# Substitutions in a minibinder against a Xanthomonas host attachment protein

The target is a host attachment protein from Xanthomonas.

Target sequence: MSKLPDNTLIVVADRTTARLFRVNLAGETALLEQTEVLNPTPIEGVEDGDRPMTMDEAGFVRQIAERLYQDALRGQVEHLMLVADPHTLGQLRPLLHKEVQKRVVAELAKNHANSSRDDLEKLLVS

Starting binder sequence: MEELLKALKEAAAKASVSEIPGLLEKIATIIEGLEKEYKDDDAGMAEVRKIVDFLEMLADKYGFEVLRQRDPEADSINVFPTKVSPANN

Backbone model:
């Protein structure tokens, strides 16, 4: 695997959770620093009784795509790696704006949603 | 492009488990060639994406990971077995 650029945003996702990491090359060894976890958000203005409804799995994949677009427009991502099971990745790709697609440097089609940060470091940056 | 995807699906259905790694590598090589051929063709690339989806699903079914990387010299697709355990085993 070719080395990832410094500060690459790595998104490790399944249909219900996305973990965001940044590659840190400043030290002797490359590290991953987890910066955020995304979860499905409530649908604004739609309620079932007193409880807000949350988006389904397809909506969450769209939420990921929209967040990446916002980050790209804000200049907060220059290099992007996507890590997800093939089904999630296949749903995500057609939803990515061209500005996000331009920044994708790697895609790993495997479910690593439950892989530890240490294991991801060994897999992606060692 | 529909005929190619159909043929690949038929080949996978007939392949023994021992033949799958070679088939995965062959599909990856085919995709790399198609991505070069259809670089400026959005409709063609949409069809190539269906073959990418198939490669990824087939690889996952048999315990392989597919890594696609962009490089200014040449994009690459690497297929490798999933490590069974992240611990010492």
């Amino acid at each position: 695997m070719s080395k990832l650029p410094d500060n690459t945003l790595i998104v490790v996702a399944d249909r219900t959770t996305a973990r965001l990491f940044r590659v840190n090359l400043a030290g002797e060894t490359a590290l991953l620093e987890q910066t955020e976890v995304l979860n499905p958000t409530p649908i604004e203005g739609v309620e079932d009784g007193d409880r807000p409804m949350t988006m389904d799995e397809a909506g969450f994949v769209r939420q990921i795509a929209e967040r990446l677009y916002q980050d790209a427009l804000r200049g907060q991502v220059e290099h992007l790696m996507l890590v997800a099971d093939p089904h999630t990745l296949g749903q995500l790709r057609p939803l990515l704006h061209k500005e996000v697609q331009k920044r994708v440097v790697a895609e790993l089609a495997k479910n690593h949603a439950n892989s530890s940060r240490d294991d991801l470091e060994k897999l992606l940056v060692s | 492009m529909e005929e190619l995807l159909k043929a690949l699906k038929e080949a996978a259905a007939k392949a023994s488990v021992s033949e799958i790694p070679g088939l995965l590598e062959k599909i990856a090589t085919i995709i790399e060639g198609l991505e070069k051929e259809y670089k400026d063709d959005d409709a063609g690339m949409a069809e190539v994406r269906k073959i990418v989806d198939f490669l990824e699903m087939l690889a996952d079914k048999y315990g392989f990971e597919v890594l696609r990387q962009r490089d200014p010299e040449a994009d690459s697709i690497n297929v490798f077995p999933t490590k069974v355990s992240p611990a010492n085993n």

All structures, and the effect of every sequence change, are computed predictions rather than measurements.

## 1. L67F/R68Q

In the binder's first strand, Leu67 packs against target Met1 and Leu108. Arg68 forms backbone hydrogen bonding and a salt bridge with target Glu107, while lying near the like-charged Arg93. Predicted affinity following L67F/R68Q turns out lower, so the starting design remains the parent, the best design so far. Phe67 additionally reaches target Ser2, Met81 and Ala106, while Gln68 keeps only the backbone pairing. The lost salt bridge or the bulkier ring could be responsible.

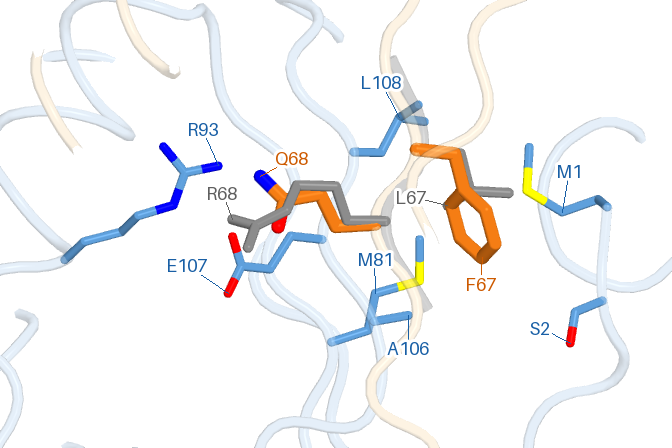
L67F/R68Q near target Met1, Met81, Glu107 and Leu108, with old side chains in gray, new ones in orange and target residues in blue. Each close-up shows one of several predicted models, with close polar atoms joined by dashes; only those that persist from model to model count as bonds in the text.

## 2. L67P

Binder Leu67, which touches target Met1 and Leu108, lies between two residues that pair with the target's backbone. With L67P, the binder appears in the prediction to bind much less tightly. No reliable bound pose emerges. Proline lacks an amide hydrogen and restricts the backbone, so it probably distorts the pairing strand.

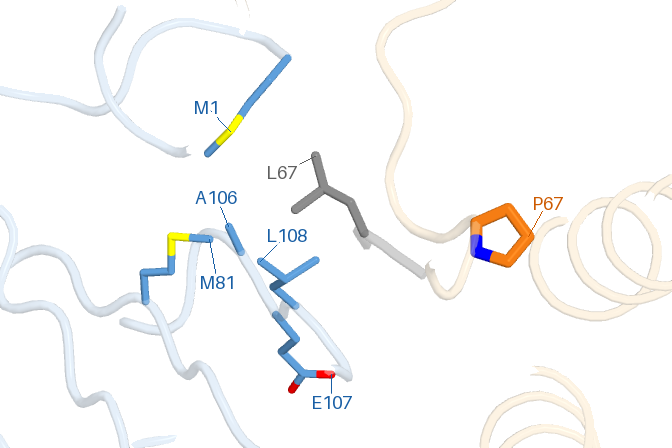
L67P laid onto the parent's pose, near target Met1, Ala106 and Leu108.

## 3. M57L

Met57, in the binder's third helix, rests against target Pro86. With M57L, the binder may well bind about as before, according to the prediction, and the parent is retained. Leu57 touches both Pro86 and His87 of the target. One medium-sized hydrophobic side chain seems to serve as well as the other.

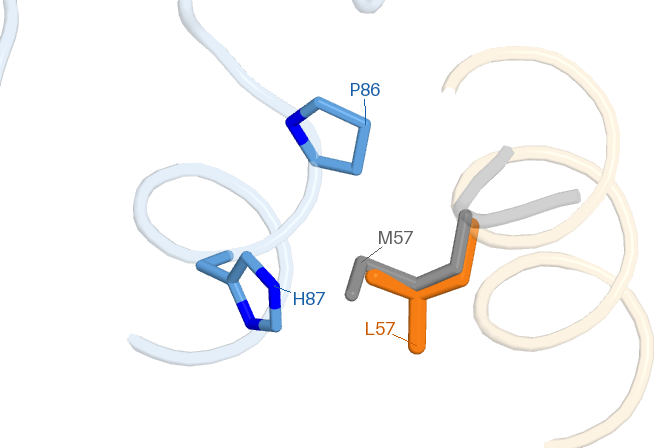
M57L beside target Pro86 and His87.

## 4. R68W

Binder Arg68 is attracted to target Glu107 but sits close to the positive Arg93. The R68W mutant is predicted to be a better binder than the parent, and replaces it. Trp68 keeps the backbone pairing and lies against target Val104, Val105, Ala106 and Glu107, while binder Arg49 now approaches Arg93. Broad packing by the indole ring plausibly more than repays the lost salt bridge.

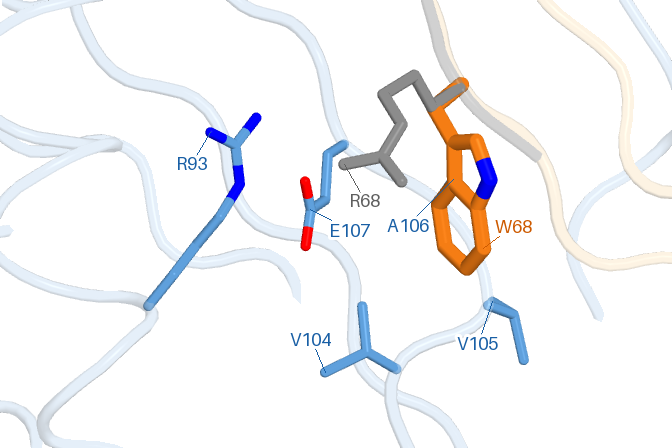
R68W with target Arg93 and the stretch from Val104 to Glu107.

## 5. E65Q/W68R

In the binder's first strand, Glu65 packs on target Lys110 and hydrogen-bonds to His112, while Trp68 covers target Val104 to Glu107. Modelled engagement of the target intensifies with E65Q/W68R, and this mutant becomes the parent. Gln65 lies against target Leu108 and Lys110, and Arg68 recovers its salt bridge. Binder Val84 gains contact with Lys110, whereas binder Asp60 loses its salt bridge to that residue.

Because position 68 has reverted, the new parent differs from the start only by E65Q, which isolates that substitution as beneficial. A neutral amide may settle beside the hydrophobic Leu108 more readily than a carboxylate.

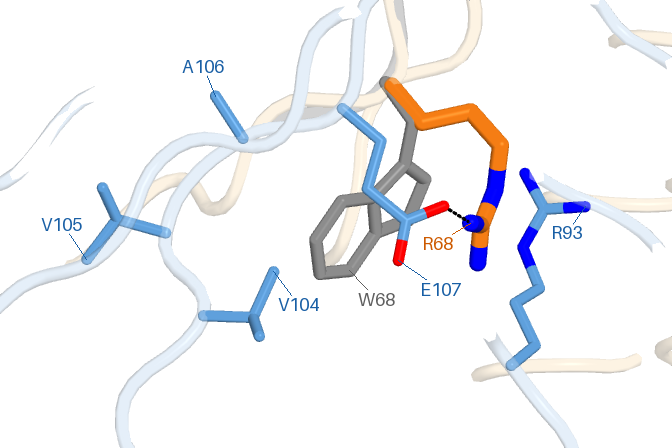
The W68R substitution with target Arg93 and Val104 to Glu107.

## 6. M57Q/L67Y

In the parent, Met57 contacts target Pro86 and His87, and Leu67 contacts target Met1 and Leu108. The M57Q/L67Y mutant is expected to bind far less avidly than the parent. Gln57 only grazes Pro86. Tyr67 extends to target Met81 and Ala106, but binder Arg68 loses its salt bridge and Arg70 its hydrogen bond to the target Val104 backbone. The ring may displace the strand, although the polar residue at 57 could also contribute.

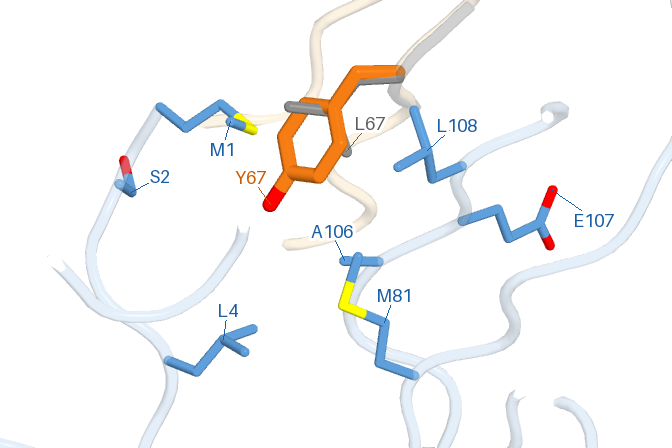
L67Y near target Met1, Met81, Ala106 and Leu108.

## 7. R49K/D60E

Both positions lie in the binder's third helix, Arg49 against target Arg93 and Asp60 against target Pro86. Computed affinity following R49K/D60E turns out much lower. Lys49 hydrogen-bonds to target Gln101 instead, and Glu60 still touches Pro86. Binder Gln69 loses contact with target Ala106, as does binder Val84 with target Lys110. Both substitutions preserve charge, and these modest shifts do not readily explain so large a drop.

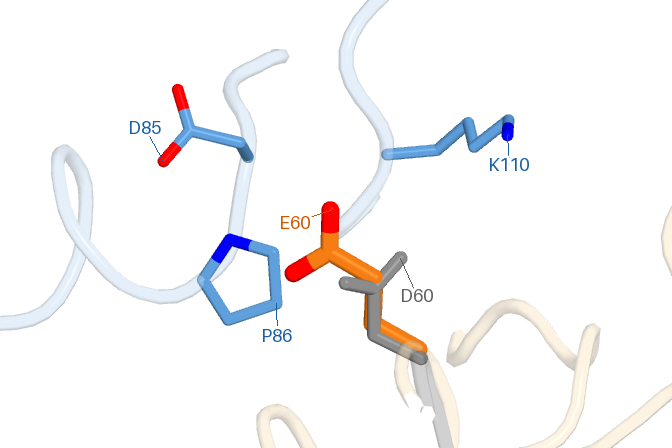
D60E near target Asp85, Pro86 and Lys110.

## 8. D42N/R68E

Asp42, in the binder's third helix, forms a salt bridge with target Lys98, and Arg68 forms another with target Glu107. With D42N/R68E, the modelled binder appears to bind far less tightly. The complex cannot be placed with confidence. Both ion pairs are forfeited, and Glu68 would presumably repel Glu107, but the two effects cannot be separated.

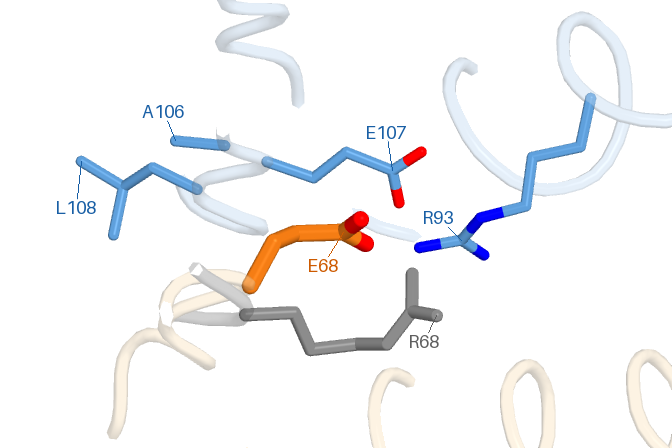
R68E superposed on the parent's pose, near target Arg93 and Glu107.

## 9. V52D/D60W

In the binder's third helix, Val52 just brushes target Arg93 and Asp60 leans on target Pro86. With V52D/D60W, the prediction is that the binder may well bind much less avidly. Its position on the target is uncertain. Aspartate is a poor helix former and could destabilize the binder, while tryptophan may be too large for the space beside Pro86.

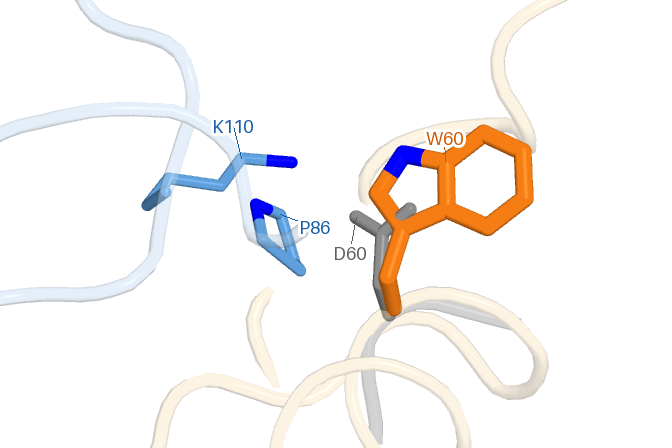
D60W laid onto the parent's pose, beside target Pro86 and Lys110.

## 10. V52A/L67F/N89E

Binder Val52 lightly touches target Arg93, Leu67 packs on target Met1 and Leu108, and the C-terminal Asn89 makes backbone hydrogen bonds with target His112 and Ser115. The V52A/L67F/N89E mutant is computed to be a far worse binder than the parent. Neither Ala52 nor Glu89 holds a lasting contact, while Phe67 adds target Met81 and Ala106. Binder Asp60 regains its salt bridge to Lys110, but those from Asp42 and Arg68 disappear. Extra packing by a ring at 67 again accompanies a loss, though its share is unknown.

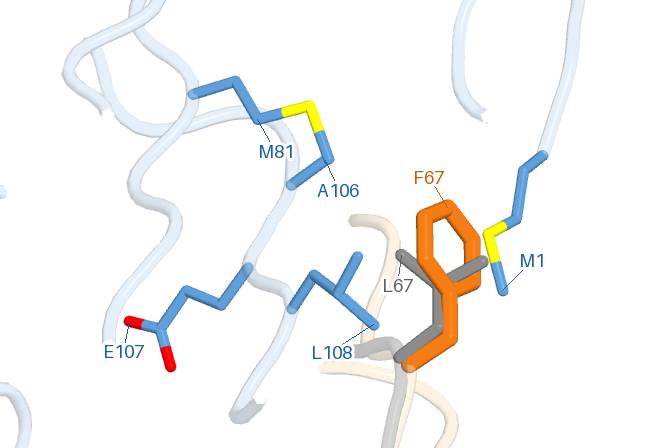
L67F near target Met1, Met81, Ala106 and Leu108.

## 11. Q65M

Binder Gln65 lies against target Leu108 and Lys110. Predicted engagement of the target wanes sharply with Q65M. Met65 touches the same residues, but elsewhere binder Gln69, Arg70 and Val84 lose contacts with target Ala106, Val104 and Lys110, respectively, and Gln69 and Thr82 gain others. The local contacts do not explain the drop. Together with mutant 5, it suggests that this site prefers a side chain that is uncharged yet polar.

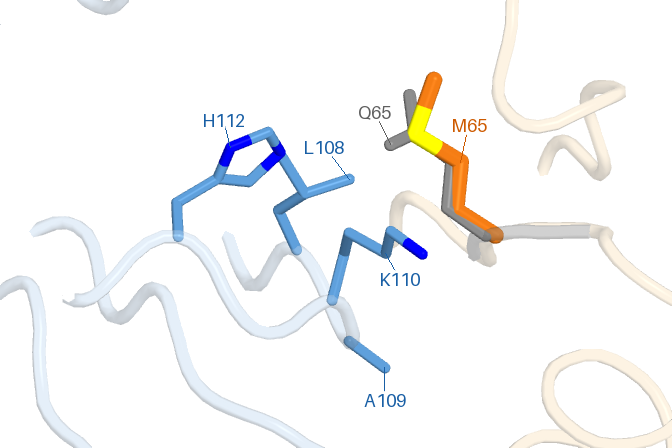
Q65M beside target Leu108, Lys110 and His112.

## 12. V52R/D60S

Binder Val52 makes marginal contact with target Arg93, and Asp60 sits against target Pro86. The V52R/D60S mutant is likely, on the prediction, to bind far less avidly than the parent. No dependable pose is found. Arg52 would bring positive charge toward Arg93, and Ser60 removes a negative charge near target Lys110. Either might be unfavorable.

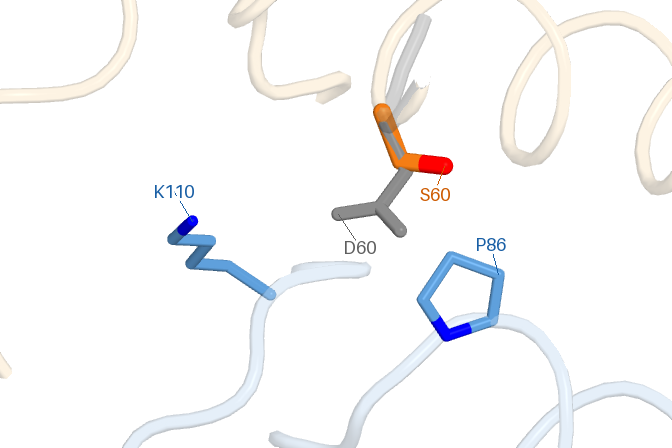
D60S superposed on the parent's pose, near target Pro86 and Lys110.

## 13. D53N/T82I/K83Y

Asp53, in the binder's third helix, forms a salt bridge with target Arg93. Thr82 and Lys83, in its second strand, have no persistent target contact. Predicted affinity following D53N/T82I/K83Y turns out higher, and all three substitutions pass into the new parent.

Asn53 hydrogen-bonds to the backbone of target Pro86, using an amide donor that aspartate lacks. Ile82 and Tyr83 make no steady contact, but the preceding binder loop now does, with Ile77 on target Lys102 and Phe80 on target Val104 and Val105. Binder Val84 leaves Lys110. Isoleucine and tyrosine both favor strands and may help position the loop, although no single substitution can be credited.

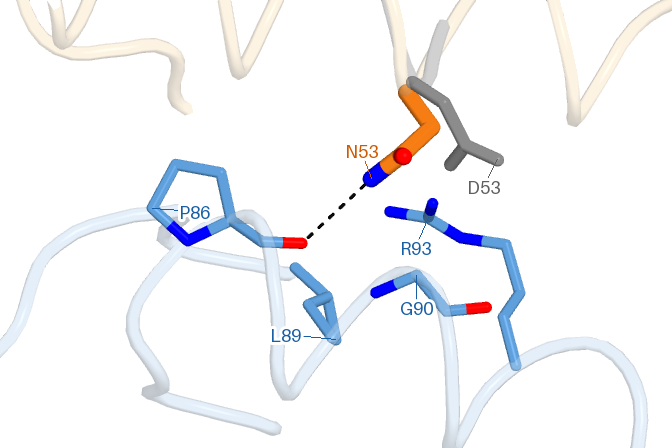
D53N near target Pro86, Leu89, Gly90 and Arg93.

## 14. M57F/N89S

Binder Met57 packs against target Pro86 and His87, while Asn89 now only skims target Lys110, His112 and Leu123. With M57F/N89S, the binder appears in the prediction to bind about as tightly, and the parent is kept. Phe57 preserves both contacts, and Ser89 makes no stable ones. Position 57 apparently has room for a ring, and the terminal side chain seems to contribute little in this parent.

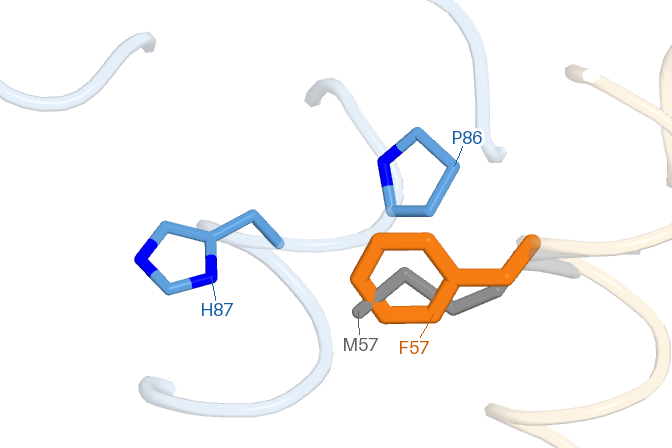
M57F beside target Pro86 and His87.

## 15. M57K/L67Y/R68L

The parent's Met57 contacts target Pro86 and His87, its Leu67 contacts Met1 and Leu108, and its Arg68 pairs with Glu107. With M57K/L67Y/R68L, the modelled binder may well bind less avidly. Lys57 scarcely reaches the target, Tyr67 adds Met81 and Ala106, and Leu68 keeps the backbone pairing without the salt bridge. Binder Arg70 loses hydrogen bonds to the target backbone at Lys102 and Val104. As in mutant 6, tyrosine may unsettle the strand, but the other substitutions confound that reading.

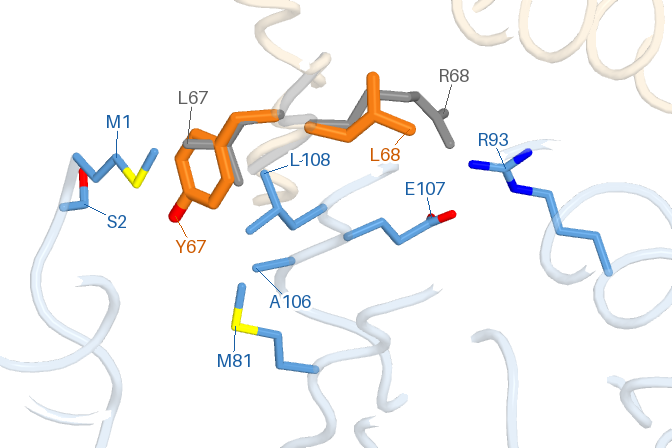
L67Y/R68L near target Met1, Met81, Glu107 and Leu108.

## 16. Q69I/F80T

Gln69, in the binder's first strand, hydrogen-bonds to the backbone of target Ser2 and packs on Ser2 and Ala106. Binder Phe80 rests on target Val104 and Val105. The Q69I/F80T mutant is predicted to be a worse binder than the parent. Ile69 retains only Ala106, Thr80 has no steady partner, and the Arg68 salt bridge is lost. Removing both a hydrogen-bonding amide and a ring that covers two valines probably accounts for the decline.

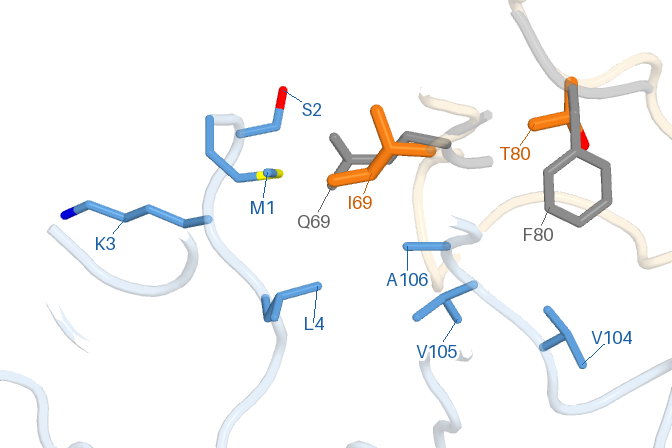
Q69I/F80T near target Ser2, Val104, Val105 and Ala106.

## 17. N53R

Binder Asn53 hydrogen-bonds to the backbone of target Pro86. Computed engagement of the target persists essentially unchanged with N53R, so Asn53 stays. Arg53 hydrogen-bonds to target His87 and lies against Gly90, while binder Pro72 gains contact with target Pro5 and Val105. One hydrogen bond seems to replace another, suggesting that this position needs no negative charge despite the nearby Arg93.

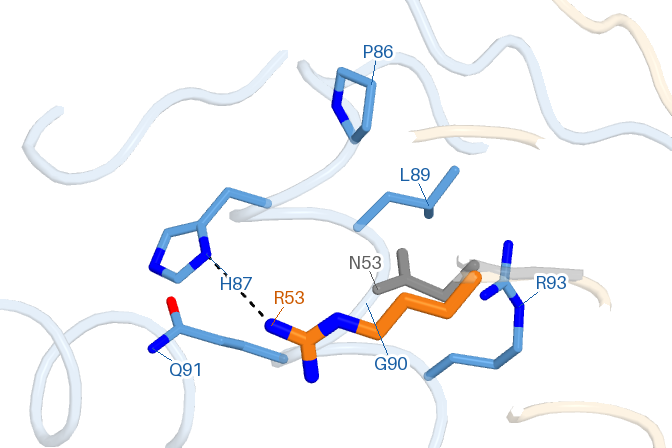
N53R near target Pro86, His87, Gly90 and Arg93.

## 18. M57Y

Binder Met57 lies against target Pro86 and His87. The M57Y mutant is expected to bind about as well as the parent, which is retained. Tyr57 makes only glancing contact with Pro86. Close packing here therefore seems dispensable, and its loss alone is unlikely to explain mutants 6 and 15.

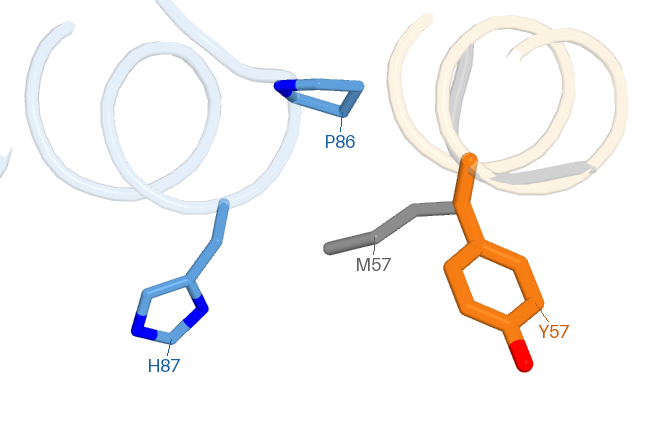
M57Y beside target Pro86 and His87.

## The best design and what the target favors

The best design is mutant 13, which differs from the start by D53N/E65Q/T82I/K83Y. It has a confidently modelled interface and is predicted to bind far better than the starting design.

Final binder sequence: MEELLKALKEAAAKASVSEIPGLLEKIATIIEGLEKEYKDDDAGMAEVRKIVNFLEMLADKYGFQVLRQRDPEADSINVFPIYVSPANN

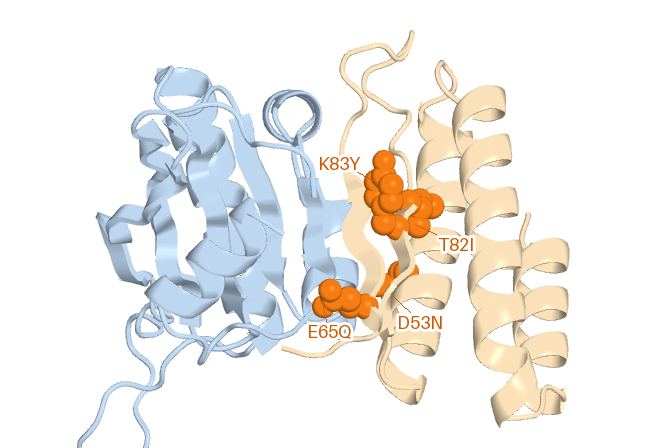
The final complex, with the target in pale blue, the binder in pale orange and side chains that differ from the start as orange spheres.

The predictions favor a binder that pairs along the target's strand, with binder Val66, Arg68 and Arg70 bonding to the backbones of target Ala109, Glu107 and Val105. Position 68 accepts arginine for a salt bridge or, in the starting background, tryptophan for packing. Leucine is favored at 67, against target Met1 and Leu108, and glutamine at 65 is preferred to glutamate or methionine. Binder Gln69 and Phe80, tested only together, are best kept for target Ser2 and the Val104 and Val105 patch.

The binder's third helix supplies the other contact surface, with Asp42 and Glu56 forming salt bridges to target Lys98 and Arg93. Near target Pro86 and His87, the predictions favor a hydrogen-bond donor at 53 and tolerate methionine, leucine, phenylalanine or tyrosine at 57.

The clearest substitutions to avoid are proline at 67 and methionine at 65. Aromatic residues at 67, glutamate at 68 and replacements of Val52 or Asp60 also appear only in mutants with weaker predicted binding, though always alongside other changes.